Biochemist: This site on a dTDP-4-dehydrorhamnose 3,5-epimerase-like enzyme from Cyanophyceae mixes exposed strand backbone, tryptophans and charges of both signs. How does a 71-residue minibinder cover the greasy parts without stranding polar groups away from water?

Target: MAEPSHRVTALEGVLEIRRQPHGDHRGRFLNVFRRGEWNQLWGAERPIEQVNLSQNPRPGTVRGLHLQRGMPAEVRLVTCVVGRVWDVVVDLRPHSATRGRWVAVELSAETGNSLLIPTGCAHGFQVLEPDSTLLYLHGAPYRPVEESGVRWDDPQLGISWPMEPKELSERDRSLPRLEGLP

Starting binder: RRRSLFSELIRATYREALAQGDDASIYFESLDPNTIVVYVDTDGDGDFDDFTVIVFEFDPDTDEVRVRRLR

Structural biologist: Every structure and binding effect here is a computed estimate, untested by experiment. The binder starts with its first strand paired along the target's W102 to E106, its helix beside the loop around P162, and a loop near the target's R7.

Biochemist: Does binding survive S to P at position 30 intact?

Structural biologist: No, it is predicted to weaken. The binder's S30, in the first strand, hydrogen bonds to the target's R101 and W102 and pairs backbones with W102. The mutant has no reliable placement, plausibly because proline lacks both the amide hydrogen and the hydroxyl.

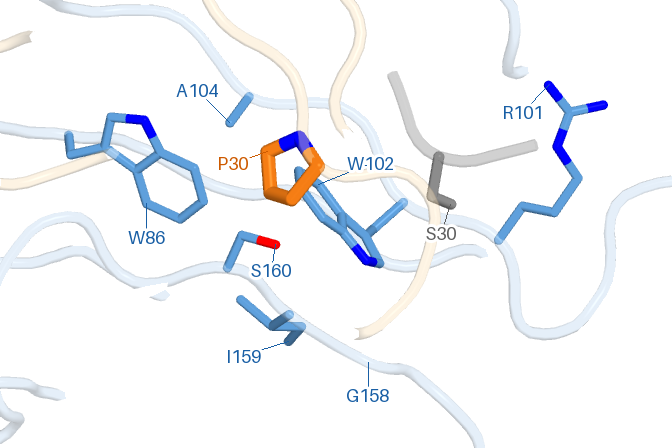
S to P at position 30, overlaid on the earlier pose near R101 and W102, with the old side chain gray, the new one orange and target residues blue. In every panel, a dashed line is a polar contact in that particular model; the discussion ignores those that don't recur across predictions.

Biochemist: Do R to S at position 3, Y to Q at 27 and G to W at 44 undermine what the running best does well?

Structural biologist: Yes, predicted binding falls. The binder's helical R3 bonds to the backbone of the target's G158, strand residue Y27 lies against R7, T9 and V103, and loop residue G44 grazes R18. The mutant's pose is uncertain. Losing the ring may matter, but the changes can't be separated.

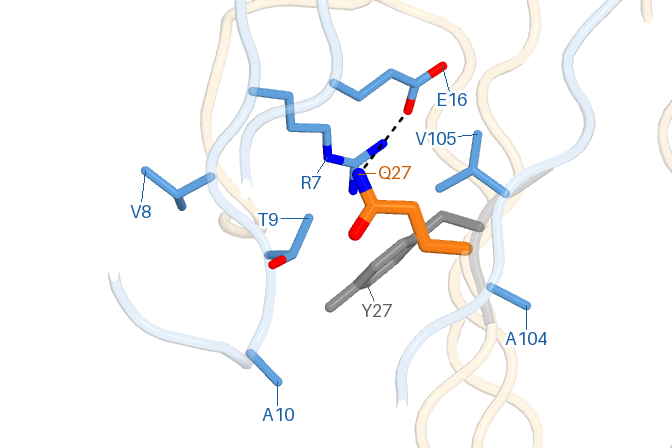
Y to Q at position 27, near the target's R7, T9 and A10.

Biochemist: Is it true that S to N at position 7, A to Y at 24 and F to N at 51 would leave binding unaffected?

Structural biologist: No, it is expected to drop. The binder's S7 rests on the target's S160, A24 brushes T111, and F51, in the third strand, leans on R7. No dependable complex emerges. Asparagine offers arginine less surface than phenylalanine does, though any of the three could be responsible.

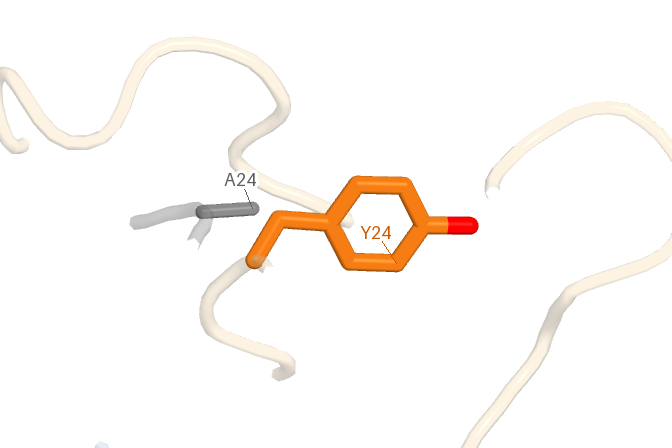
A to Y at position 24, overlaid on the earlier pose, with no target residue close enough to draw.

Biochemist: What's the binding outcome of F to Q at position 28?

Structural biologist: A predicted improvement, making this the running best. In the first strand, phenylalanine contacts the target's W86 and A104. Glutamine keeps the W86 contact and the backbone pairing with A104, although the binder's I26 loses its backbone bond to E106. A slimmer, polar side chain may suit this spot, but the contacts alone don't explain the gain.

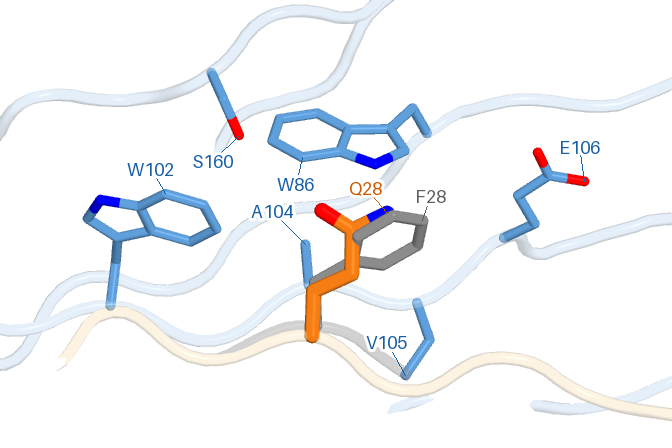
F to Q at position 28, beside the target's W86, W102 and A104.

Biochemist: Could R to Y at position 3, E to I at 29 and L to Q at 31 weaken the interaction?

Structural biologist: Yes, probably severely. The binder's E29 sits against the target's A10, while R3 and L31 only skim G158 and R101. The mutant cannot be placed with confidence, and such light contacts don't reveal why.

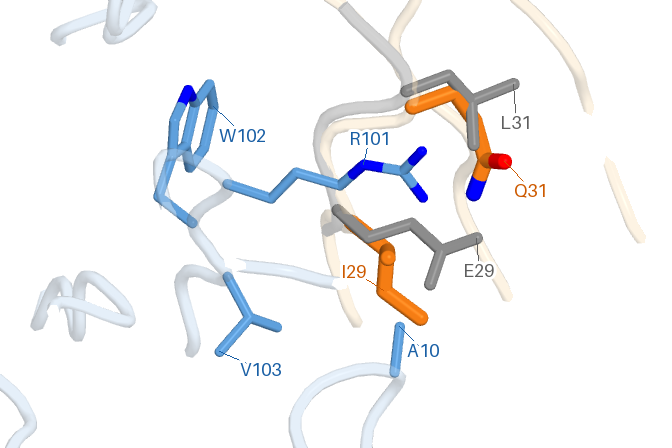
E to I at position 29 and L to Q at 31, near the target's A10 and R101.

Biochemist: Does binding come through R to E at position 11, Q to A at 28 and G to I at 46 intact?

Structural biologist: No, it weakens sharply in the prediction. The binder's helical R11 lies on the target's P162, Q28 meets W86, and loop residue G46 is just within reach of R7. No convincing pose remains. Reversing a charge, shortening a side chain and stiffening a loop could each contribute.

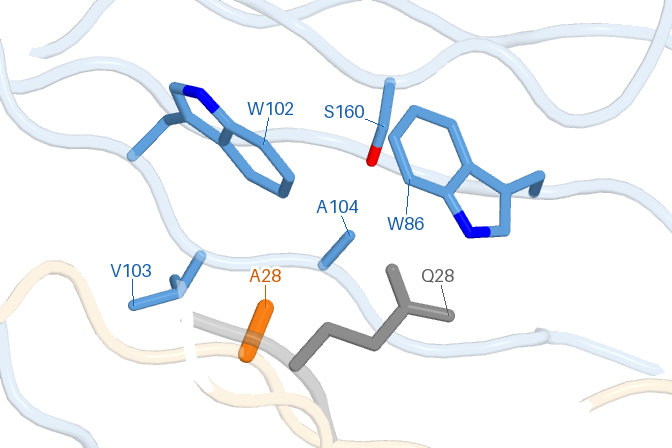
Q to A at position 28, overlaid on the earlier pose near the target's W86 and A104.

Biochemist: Does S to K at position 30 undermine the running best?

Structural biologist: Yes, predicted binding suffers badly, and the serine's bonds to the target's R101 and W102 give way to an unresolved pose. Lysine retains the amide hydrogen that proline lacks, so I infer that serine's small size or hydroxyl matters too.

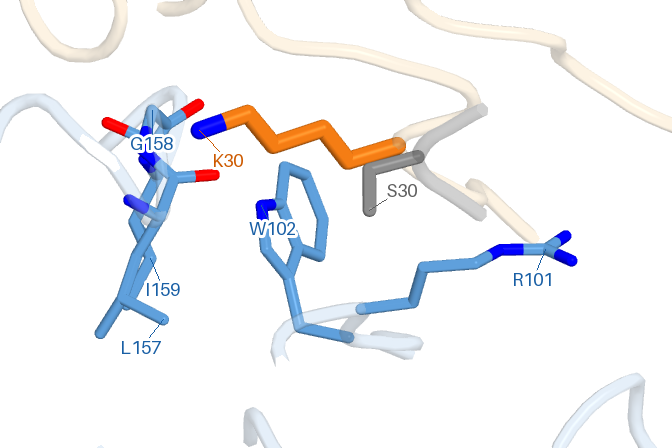
S to K at position 30, overlaid on the earlier pose near the target's R101, W102 and L157.

Biochemist: Would D to P at position 23, D to P at 41 and G to A at 44 leave binding unaffected?

Structural biologist: No, a steep drop is predicted. The binder's D41, in the second strand, forms a salt bridge with the target's R7, while D23 and G44 graze R18. The mutant finds no trustworthy fit. Proline removes that charge and may distort the strand, but its effect isn't isolated.

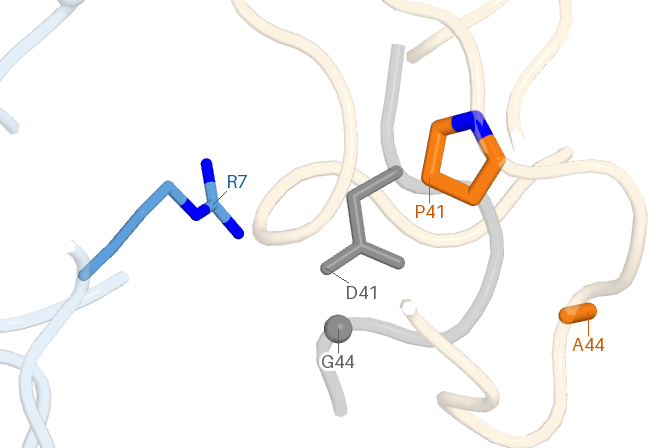
D to P at position 41 and G to A at 44, overlaid on the earlier pose near the target's R7.

Biochemist: What comes of Y to R at position 14?

Structural biologist: No meaningful shift in predicted binding, so tyrosine stays. From the helix, it hydrogen bonds to the target's E106. Arginine makes a salt bridge there instead but also approaches the target's R84, so attraction and repulsion may cancel.

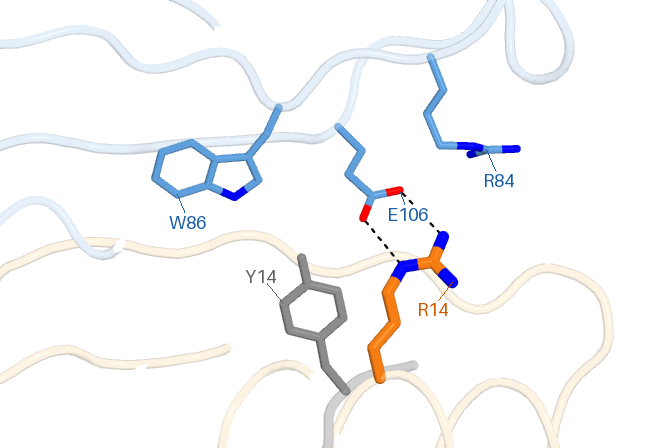
Y to R at position 14, near the target's R84, W86 and E106.

Biochemist: Could T to V at position 35 weaken the interaction?

Structural biologist: Yes, it likely does. Neither side chain, in the second strand, makes lasting contact with the target, so the effect seems indirect. The binder's S25, I26 and Y27 gain contacts, but Y14 loses its bond to the target's E106, S30 loses one to W102, and P33 leaves Q156.

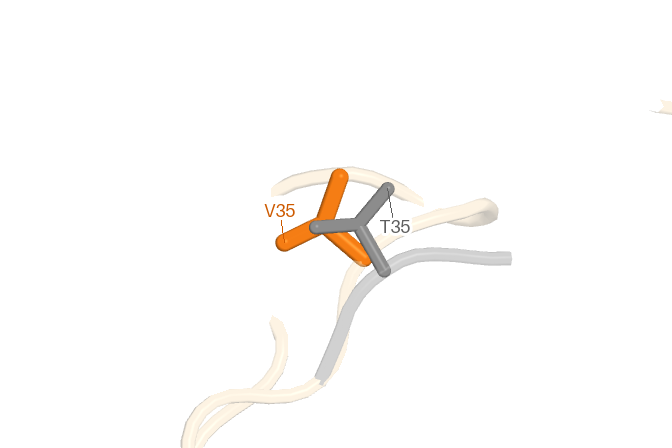
T to V at position 35, with no target residue close enough to draw.

Biochemist: Does binding survive I to R at position 36?

Structural biologist: No, it is modelled as much weaker. The binder's I36, in the second strand, nestles against the target's W102, and with arginine the docking becomes uncertain. A long, charged side chain presumably fits poorly where a compact hydrocarbon covers the indole.

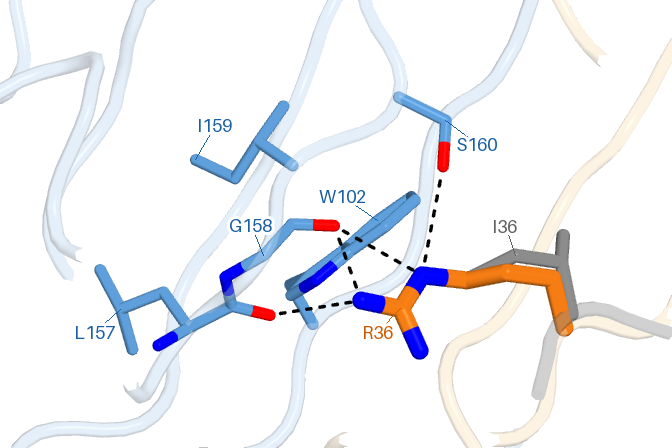
I to R at position 36, near the target's W102 and L157.

Biochemist: Do S to V at position 7, Y to R at 14 and Q to L at 28 undermine the running best?

Structural biologist: Yes, heavily, by prediction. These positions meet the target's S160, E106 and W86 respectively, and the mutant has no credible pose. The arginine is neutral alone, so suspicion falls on the two nonpolar replacements, or on the combination.

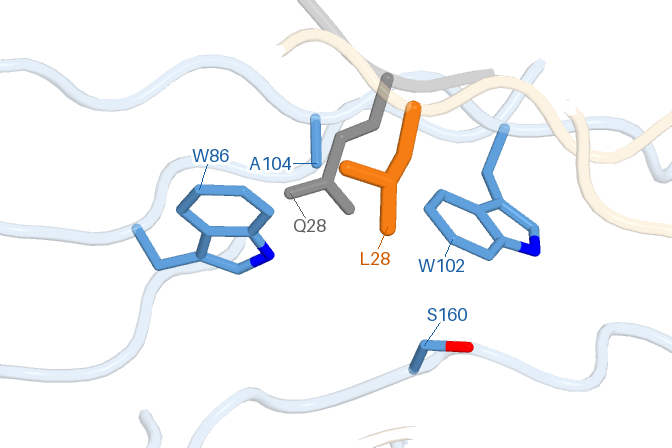
Q to L at position 28, near the target's W86, W102 and A104.

Biochemist: Is it true that R to L at position 11 would leave binding unaffected?

Structural biologist: No, predicted binding drops. Both side chains rest on the target's P162, so that contact doesn't explain it. Arginine's reach and charge may suit a loop that offers backbone carbonyls and the acidic E164.

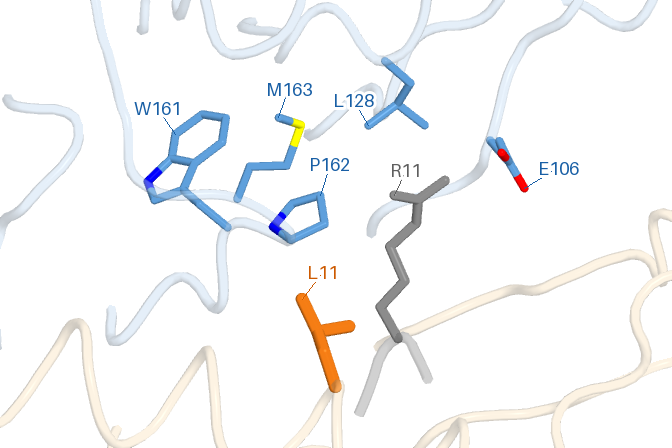
R to L at position 11, near the target's W161, P162 and M163.

Biochemist: What's the outcome of L to R at position 18, D to P at 22 and D to P at 50?

Structural biologist: An expected improvement, and all three enter the running best. None of the old residues holds a steady contact. The binder's new helical R18 forms a salt bridge with the target's E106, despite R84 nearby. In the loops, P22 skims R84 and E110, and P50 stays clear. The binder's S25 and F48 also gain contacts with the target's own R18. The salt bridge or stiffer loops could help, but credit belongs to the set.

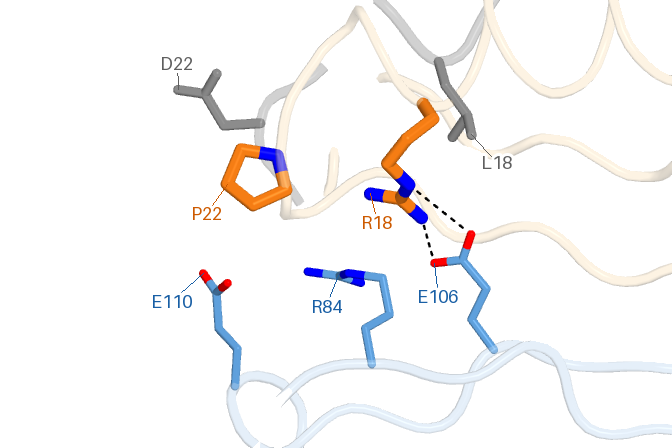
L to R at position 18 and D to P at 22, with the old binder overlaid on the new pose near the target's R84, E106 and E110.

Biochemist: Could F to L at position 6, S to T at 7 and D to P at 47 weaken the interaction?

Structural biologist: Unlikely; they should strengthen it, and this becomes the running best. Helix positions 6 and 7 make no persistent target contact before or after. Unlike the aspartate, the binder's P47 lies against the target's R18 and bonds through its backbone to R7. The binder's R11 also gains contact with E164. Proline may shape the loop favorably, though it isn't tried alone.

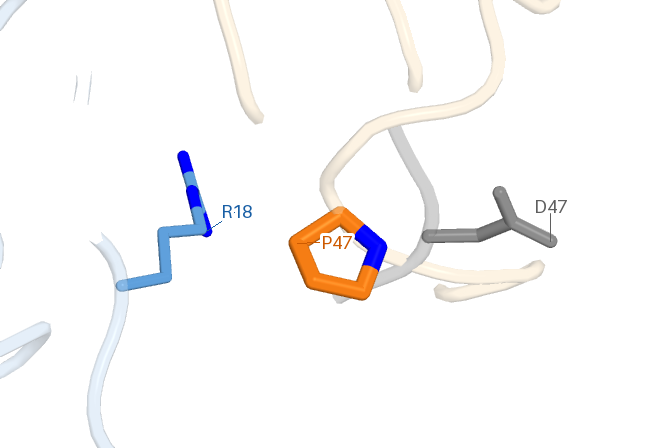
D to P at position 47, beside the target's R18.

Biochemist: Does binding survive Q to Y at position 28, D to E at 45 and G to L at 46 intact?

Structural biologist: No, the prediction is far weaker. In the running best, Q28 hydrogen bonds to the target's W86. Tyrosine loses that bond while still touching W86 and W102 and adding side-chain contact with A104. In the binder's loop, E45 stays unengaged and L46 newly reaches the target's S5 and H6. Meanwhile, the binder's I10 leaves S160, and R11 loses its salt bridge with E164.

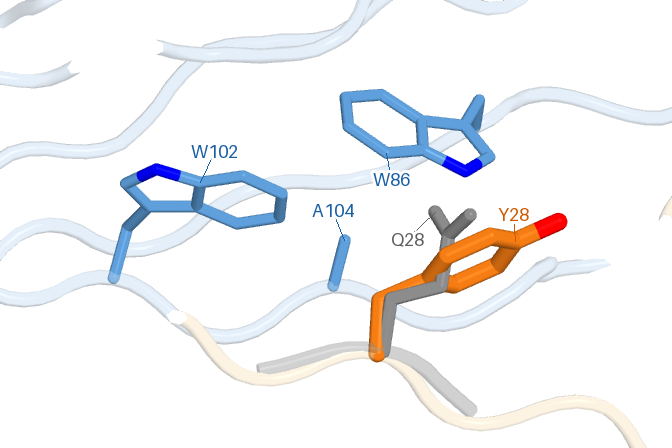
Q to Y at position 28 within the triple mutant, near the target's W86, W102 and A104.

Biochemist: Does Q to Y at position 28 alone undermine the running best?

Structural biologist: Yes, it suffices for a large predicted loss. Backbone pairing with the target's A104 persists, but the W86 hydrogen bond goes again. The binder's S25 gains a bond to R7, while I10, R11 and Y14 lose packing against S160, E164 and W86. I infer that the bulky ring displaces the helix, which also fits glutamine outperforming phenylalanine.

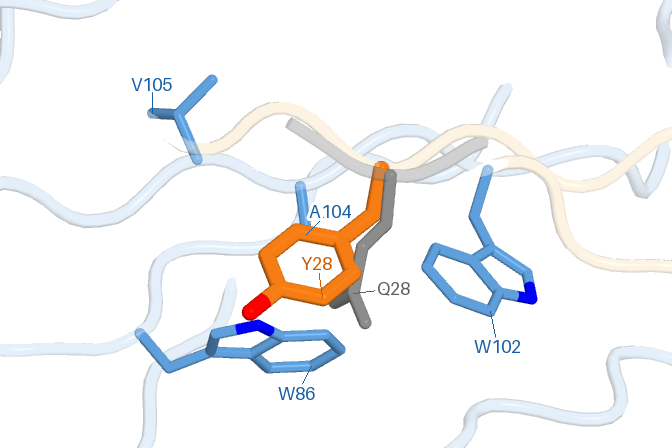
Q to Y at position 28 alone, near the target's W86, W102 and A104.

Biochemist: Which design comes out best overall?

Structural biologist: The one carrying L6, T7, R18, P22, Q28, P47 and P50. It has a confidently modelled interface and is predicted to bind far better than the start.

Final binder: RRRSLLTELIRATYREARAQGPDASIYQESLDPNTIVVYVDTDGDGPFDPFTVIVFEFDPDTDEVRVRRLR

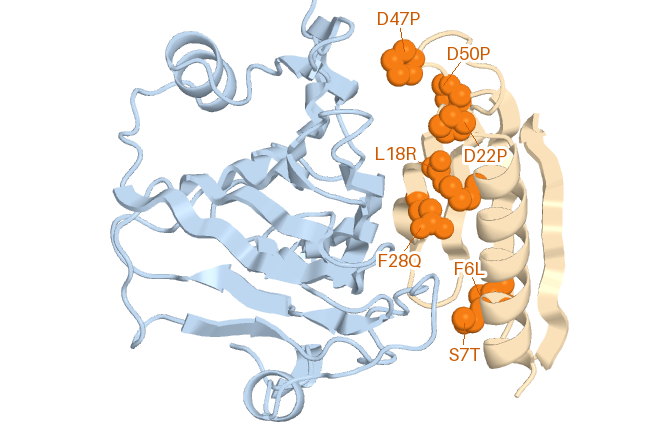
The final complex, with the target pale blue, the binder pale orange and side chains that differ from the start as orange spheres.

Biochemist: So what does this target want from a binder?

Structural biologist: The predictions favor a strand paired with the target's W102 and A104, with a small serine at binder position 30, a slim, polar glutamine at 28 beside W86, and a compact hydrophobe at 36 against W102. On the helix, they favor arginine at 11 for the P162 to E164 loop, and a hydrogen bond donor at 14 for E106, where tyrosine and arginine do about equally well.

The binder's Y27 covers the target's T9, V103 and V105, its R18 pairs with E106, and its P47 and F48 meet R7, though changes at 18, 27 and 47 are only judged in groups and 48 is never varied. The predictions argue against aromatic rings at 28, proline or lysine at 30, arginine at 36, leucine at 11, and valine at 35, even though that position has no steady contact with the target.